# Pairing a minibinder with the strands of a Pelagibius cytoskeletal protein

Our starting design is a 70-residue minibinder that lays its third strand alongside a strand of its target, a polymer-forming cytoskeletal protein from Pelagibius.

Target sequence: MAKTFQPRRPVSAVDTALGVRPGAGVLGLAKSEPASQAAEARPEGTLIVGKGIFVKGEIESCLTLVVEGRVEASLAADDLKVRKDGVFGGNAVVETASIAGEFEGDLTVRGLLTIEAGGRVKGTIRYSEIVIQSGGQIRGDVGLIPALVADEDVA

Starting binder: GRVTLELEYRPRDRSYSFSFRAGRMRLRLEITGPDPSVEIPSPRVARAVRRAFAEARRDPGRRIAVSLDN

Here is the predicted structure of the unmutated complex.
Amino acid sequence: MAKTFQPRRPVSAVDTALGVRPGAGVLGLAKSEPASQAAEARPEGTLIVGKGIFVKGEIESCLTLVVEGRVEASLAADDLKVRKDGVFGGNAVVETASIAGEFEGDLTVRGLLTIEAGGRVKGTIRYSEIVIQSGGQIRGDVGLIPALVADEDVA
Amino acid sequence: GRVTLELEYRPRDRSYSFSFRAGRMRLRLEITGPDPSVEIPSPRVARAVRRAFAEARRDPGRRIAVSLDN
């Protein structure tokens, strides 16, 4: 059967102002149709390592990293989310983190570290605030981020 | 700003070598797995990345390079 040969100008348009996503999100077209809310409000700069994927390397200045698979990396990001079957190994410096899977290595969280139920965190762990839900685990060299007292030292 | 990526599928390792730069964001990754994906902030960049992965898979060993202004 011949494929859908539609009038080829779904929107040759011009009406799509430059910088506007053509069509889909133009208006209320729910392109991502948050039907399931699966990726509701996904922040710009989100990197997702899906289940069954193994990533090794360096990740700098990412906004959010979501780990559902396996990552072995040096990470600098605003937010780290290790989902239930996810595994992160290596070092990470982030503003916030939420661990439902496994983290092993060096973790520095300048704000809130949340270890969710079933989450396992091991290694050298530093944070400003920590929440450990029932069943969460943390092991190793654990403590607060050392503070820098620079504003008192006016030279 | 300028976005650049380089991508190569290496069939012996069943992995992709992926480098990406956008502003301060830099990724230097080896990605293994069936049907890997990398989700990037800009839909236009995301489509370019997706196409590059598909192209690299069809032409193993060839370095795919893309540069675009986003």

Every structure and effect described here is computed rather than measured. Binder residues R26, R28, E30 and T32 form backbone hydrogen bonds with the target's E60, E58, K56 and F54. Between them, the binder's M25, L27, L29 and I31 rest against a hydrophobic stripe that includes the target's C62, I59 and V55. A binder loop follows, placing V38 on the target's L47.

## The paired strand and its surroundings

Suppose we can afford only variants that improve binding. Does M25R with R28Y qualify? It doesn't; predicted binding falls sharply. M25 sits against the target's C62 and R28 pairs with its E58, but the variant has no dependable placement. Putting a charge into a packing site may be the cause, though either substitution could contribute.

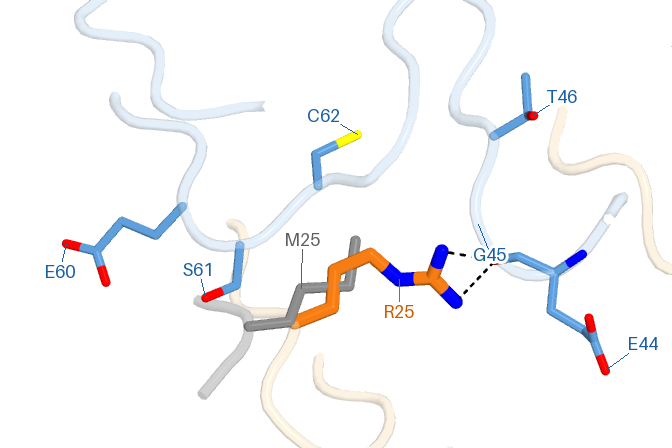
M25R beside target residues G45, S61 and C62, with the old side chain gray, the new one orange and the target blue. Here and below, any dashes link polar atoms that lie close in one sampled model; the description keeps to bonds found in a majority of the models.

Is it true that A22R would leave binding unaffected? Yes, essentially, according to the prediction. The binder shifts, but neither alanine nor arginine at this second-strand position keeps a consistent hold on the target. The start remains our working design.

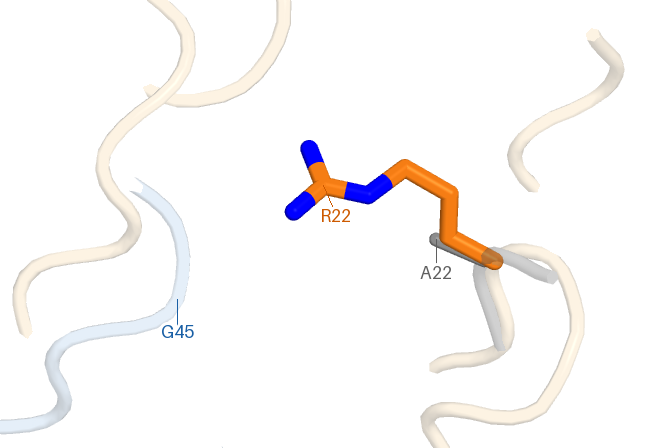
A22R near the target's G45, with the old binder overlaid on the new pose.

Say we introduce L27Q, L29E, E39Q and P41E. Gain, loss or no real change? A large predicted loss. Both leucines cover the target's I59, while in the loop E39 forms a salt bridge with the target's R42 and P41 meets its E44 and G45. No convincing pose survives, plausibly because polar side chains suit the hydrophobic stripe poorly.

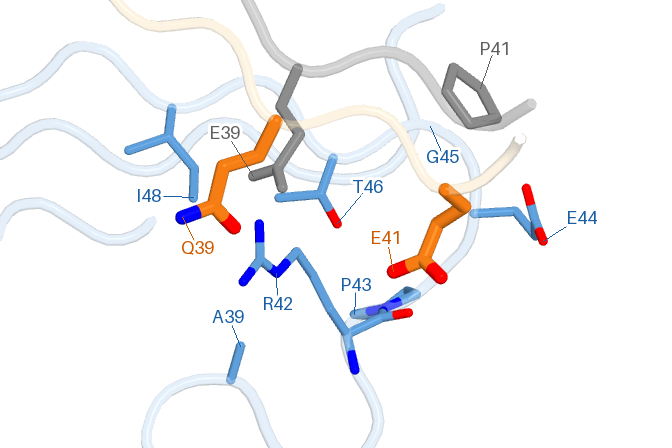
E39Q and P41E overlaid on the earlier pose, near target residues R42, E44 and G45.

Consider R28G with L29Q. Does it raise, lower or preserve binding? It lowers predicted binding greatly, leaving the binder's position uncertain. L29 normally spans the target's V55, G57 and I59. Glutamine is costly to bury, and glycine may loosen the strand where it pairs with the target's E58.

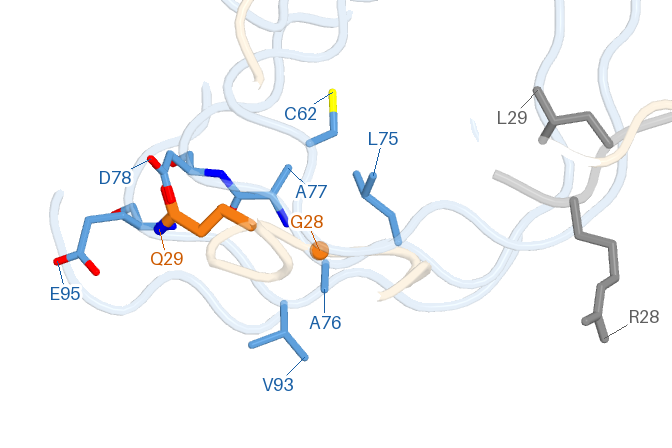
L29Q and R28G on the earlier pose, with target residues including C62, L75 and V93.

Would the binder do better or worse after L27N, T32L, V38W and E39W? Much worse, the prediction says, with no reliable docking. The original residues meet the target's I59, F54, L47 and R42, respectively. Asparagine may spoil the strand's packing, and adjacent tryptophans may crowd the loop.

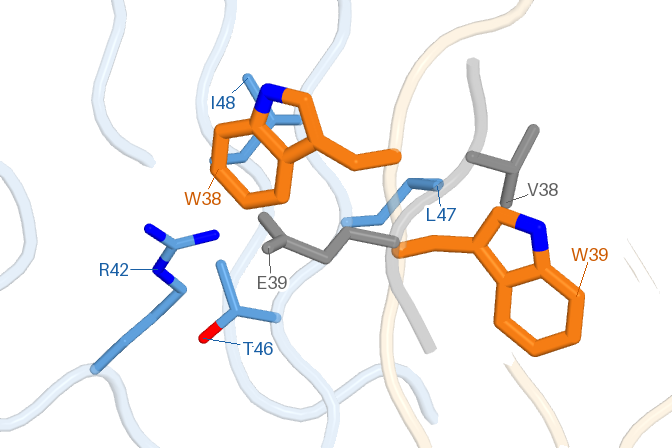
E39W and V38W on the earlier pose, beside target residues R42, L47 and I48.

Does L29Q with E39W strengthen the binder's hold? No, modelled binding gets far weaker, and no clear pose emerges. We again give up a leucine on the stripe and the acid that pairs with the target's R42, without learning which matters more.

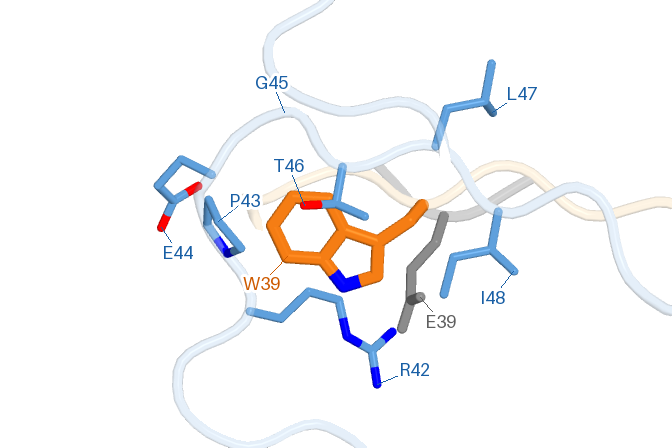
E39W on the earlier pose, among target residues R42 through I48.

Does L27Q with P34G earn a place among the improvements? It doesn't; predicted binding goes down, and the placement becomes doubtful. P34, in the loop, only grazes the target's G52 and I53, so losing leucine against its I59 seems the likelier cause. Glycine could also make the loop too flexible.

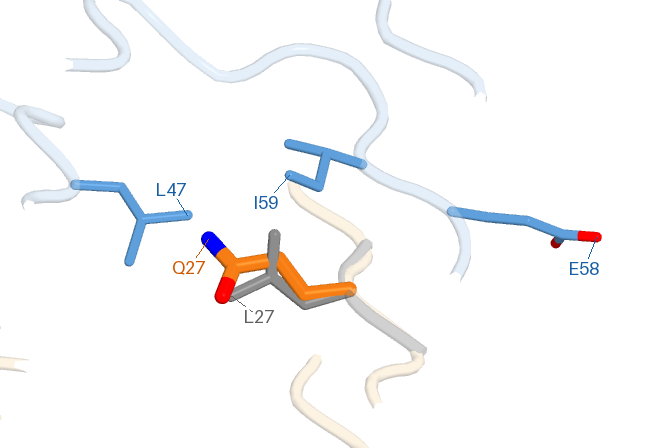
L27Q on the earlier pose, near target residues L47, E58 and I59.

## The supporting sheet and the end of the paired strand

Would L7V leave binding as it is? Yes, predicted binding is about the same, although the pose moves. This first-strand position has no lasting target contact with either side chain, and we still carry the starting design forward.

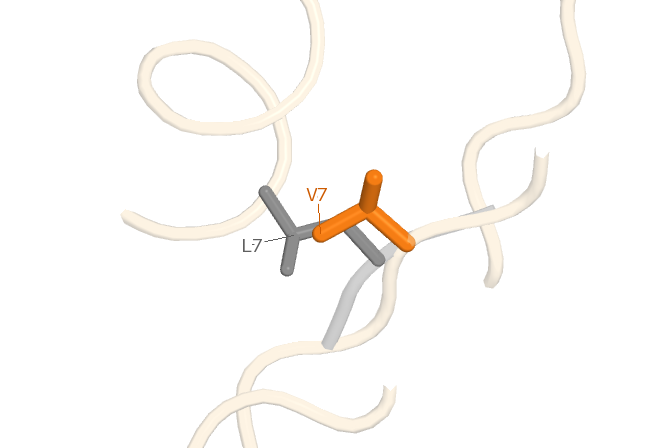
L7V, with no target residue close enough to draw.

Say we combine A22R with I31V. Do we gain, lose or stand still? We gain greatly in predicted binding, and this becomes the working design. Valine keeps isoleucine's contact with the target's V55, and the binder resettles so that R22 now reaches the target's E44. L27 adds a contact with the target's L47, while E39 lies against its I48 and pairs with that backbone.

Since A22R alone changes little, the gain appears to need I31V, by itself or together with the arginine. Perhaps the smaller side chain lets strand and loop seat at once.

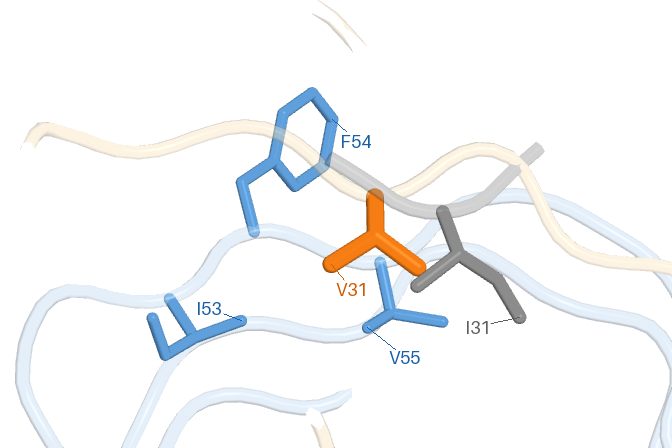
I31V beside target residues I53, F54 and V55.

Now take T32S. Is binding raised, lowered or preserved? Raised, in the prediction, so serine joins the working design. It keeps the backbone hydrogen bond to the target's F54 but gives up threonine's packing there. Meanwhile, the binder's S42 settles onto the target's P43 and E44, suggesting that less bulk at the strand's end helps the loop approach.

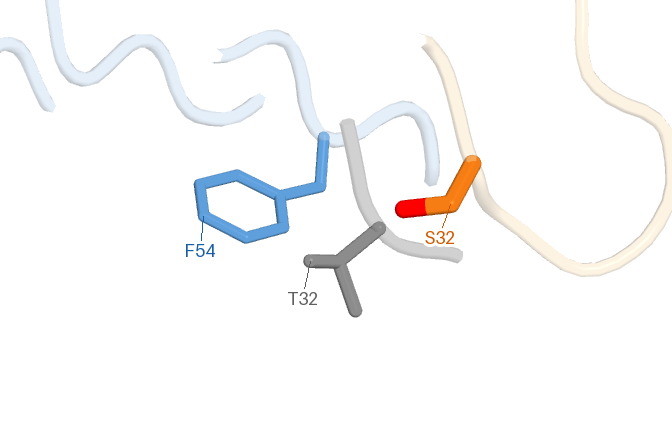
T32S beside the target's F54.

## The loop and the packing face

Is binding better or worse after R24N, R26S, V31F and S42R? Far worse, as computed, with no trustworthy pose. R24 only brushes the target, and R26 pairs with its E60 through the backbone. That turns suspicion toward the enlarged side chains: phenylalanine may crowd the target's V55, and arginine its P43 and E44.

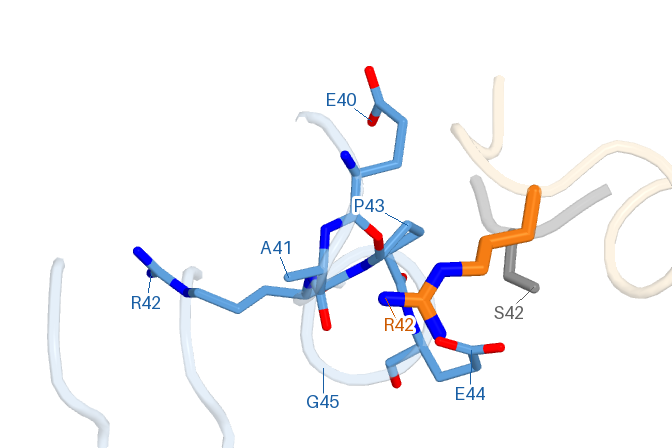
The binder's S42R on the earlier pose, near target residues R42, P43 and E44.

Do R14G, S15R, R22A and S42R tighten the grip? No, predicted binding weakens greatly. Binder positions 14 and 15 have no regular target contact before or after. Alanine loses R22's packing and salt bridge with the target's E44, and the new arginine at 42 loses serine's contacts. The binder's R28 and P41 also let go of the target's E60 and I48, so the damage seems to spread beyond the substituted sites.

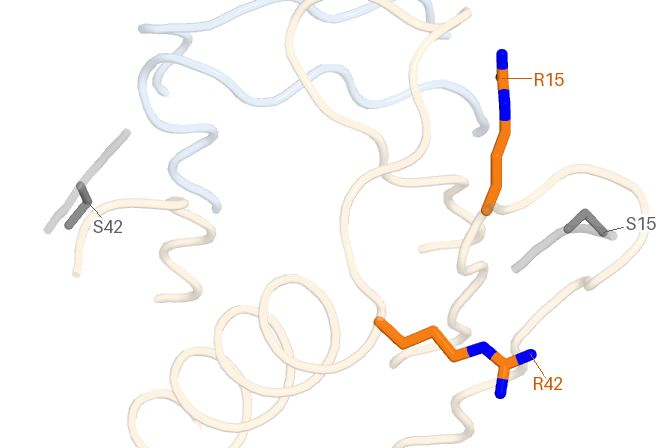
S42R and S15R, with the old binder overlaid on the new pose and no target residue near enough to draw.

If we pay only for better binding, are M25R, R28K, V38K and E39S worth buying? They aren't; predicted binding drops steeply and the pose is unresolved. In the working design, M25 nestles against the target's G45, S61 and C62, and V38 against its L47, so both sites probably resist a charge. Lysine may also alter R28's salt bridges to the target's E58 and E60, while serine could in principle keep E39's backbone bond.

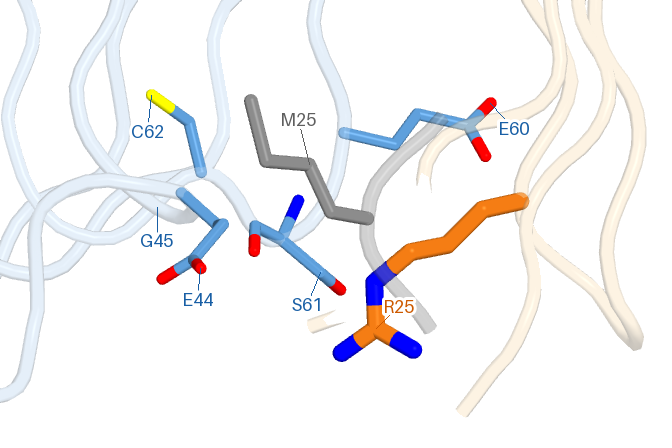
M25R on the earlier pose, near target residues G45, S61 and C62.

Is it true that M25Q, E30P, D35E and E39F would make no difference? No, binding is expected to fall a long way, and the variant finds no credible pose. Proline lacks the amide hydrogen used in strand pairing, which makes it a suspect opposite the target's K56. But M25's packing is also at stake, as are the loop's bond to the target's I48 and D35's faint touch on its I53.

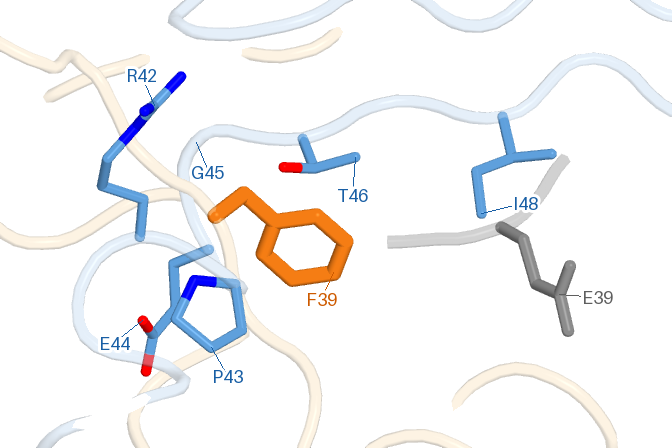
E39F on the earlier pose, near target residues R42, T46 and I48.

Say we build in S15T, V49I, S67E and D69N. Gain, loss or neither? A predicted gain, and all four enter the working design. They lie in the second strand, the helix and the fourth strand, and none holds the target before or after. Elsewhere, I40 gains contact with the target's L47 and R28 loses its salt bridge to the target's E60. These contacts don't reveal which substitution helps, or why.

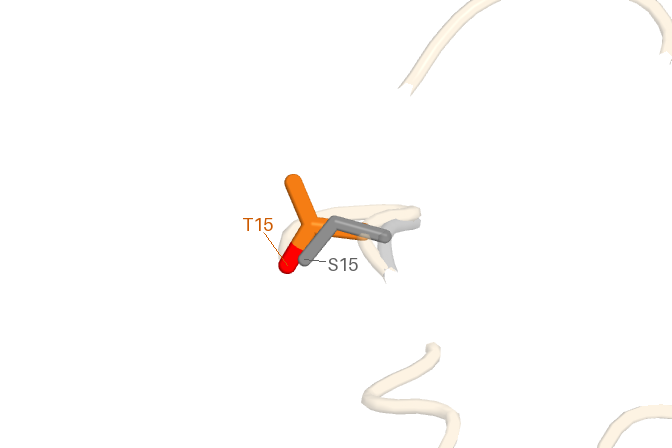
S15T, with no target residue within drawing range.

Consider L27W with S42H. Does binding rise, fall or hold? It falls in the prediction, so we keep neither. Tryptophan retains the contacts with the target's L47 and I59, reaches its C62 and hydrogen-bonds to its E60 backbone. Yet M25 loses the target's C62, I40 loses its L47, and histidine keeps its E44 but not its P43. The large ring may be making contacts at its neighbours' expense.

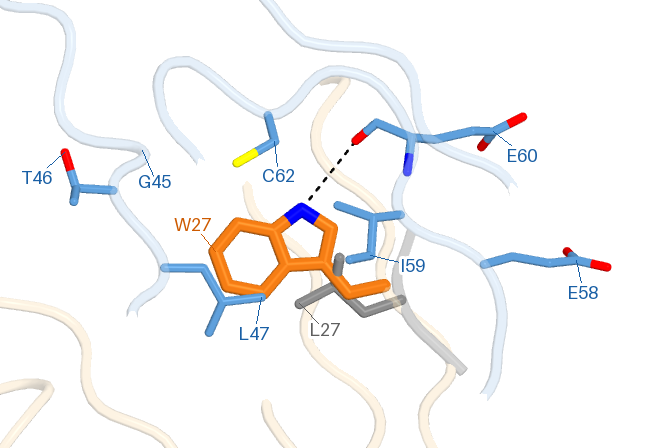
L27W among target residues L47, I59, E60 and C62.

## The interface as a whole

The best design carries S15T, A22R, I31V, T32S, V49I, S67E and D69N. It is predicted to bind far better than the start, with a confidently modelled interface.

Final binder: GRVTLELEYRPRDRTYSFSFRRGRMRLRLEVSGPDPSVEIPSPRVARAIRRAFAEARRDPGRRIAVELNN

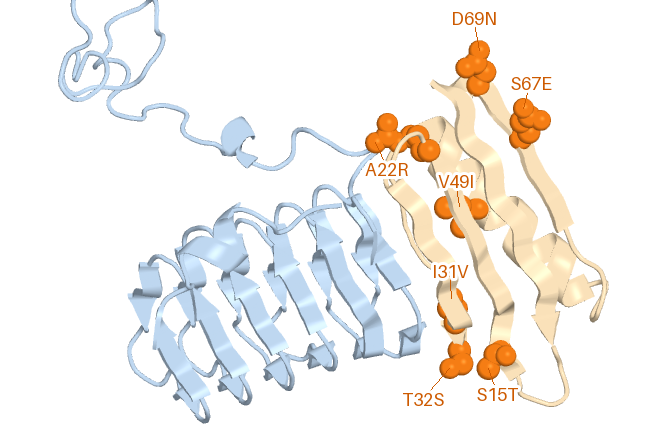
The final complex, with the target pale blue, the binder pale orange and side chains that differ from the start as orange spheres.

What does this target want? The predictions favor an unbroken binder strand, with positions 26, 28, 30 and 32 pairing along the target's backbone from E60 to F54. They favor moderate hydrophobic side chains on the stripe, namely M25, L27 and L29, followed by the smaller V31 and S32. Alongside, the binder's R22 and S42 meet the target's E44, V38 and I40 cover its L47, and E39 and P41 hold its I48.

They disfavor variants that put charged or polar residues on the hydrophobic face, glycine or proline in the paired strand, or bulky side chains at binder positions 27, 31, 38, 39 and 42. Each of those warnings comes from combined substitutions, so the blame on any single one remains an inference.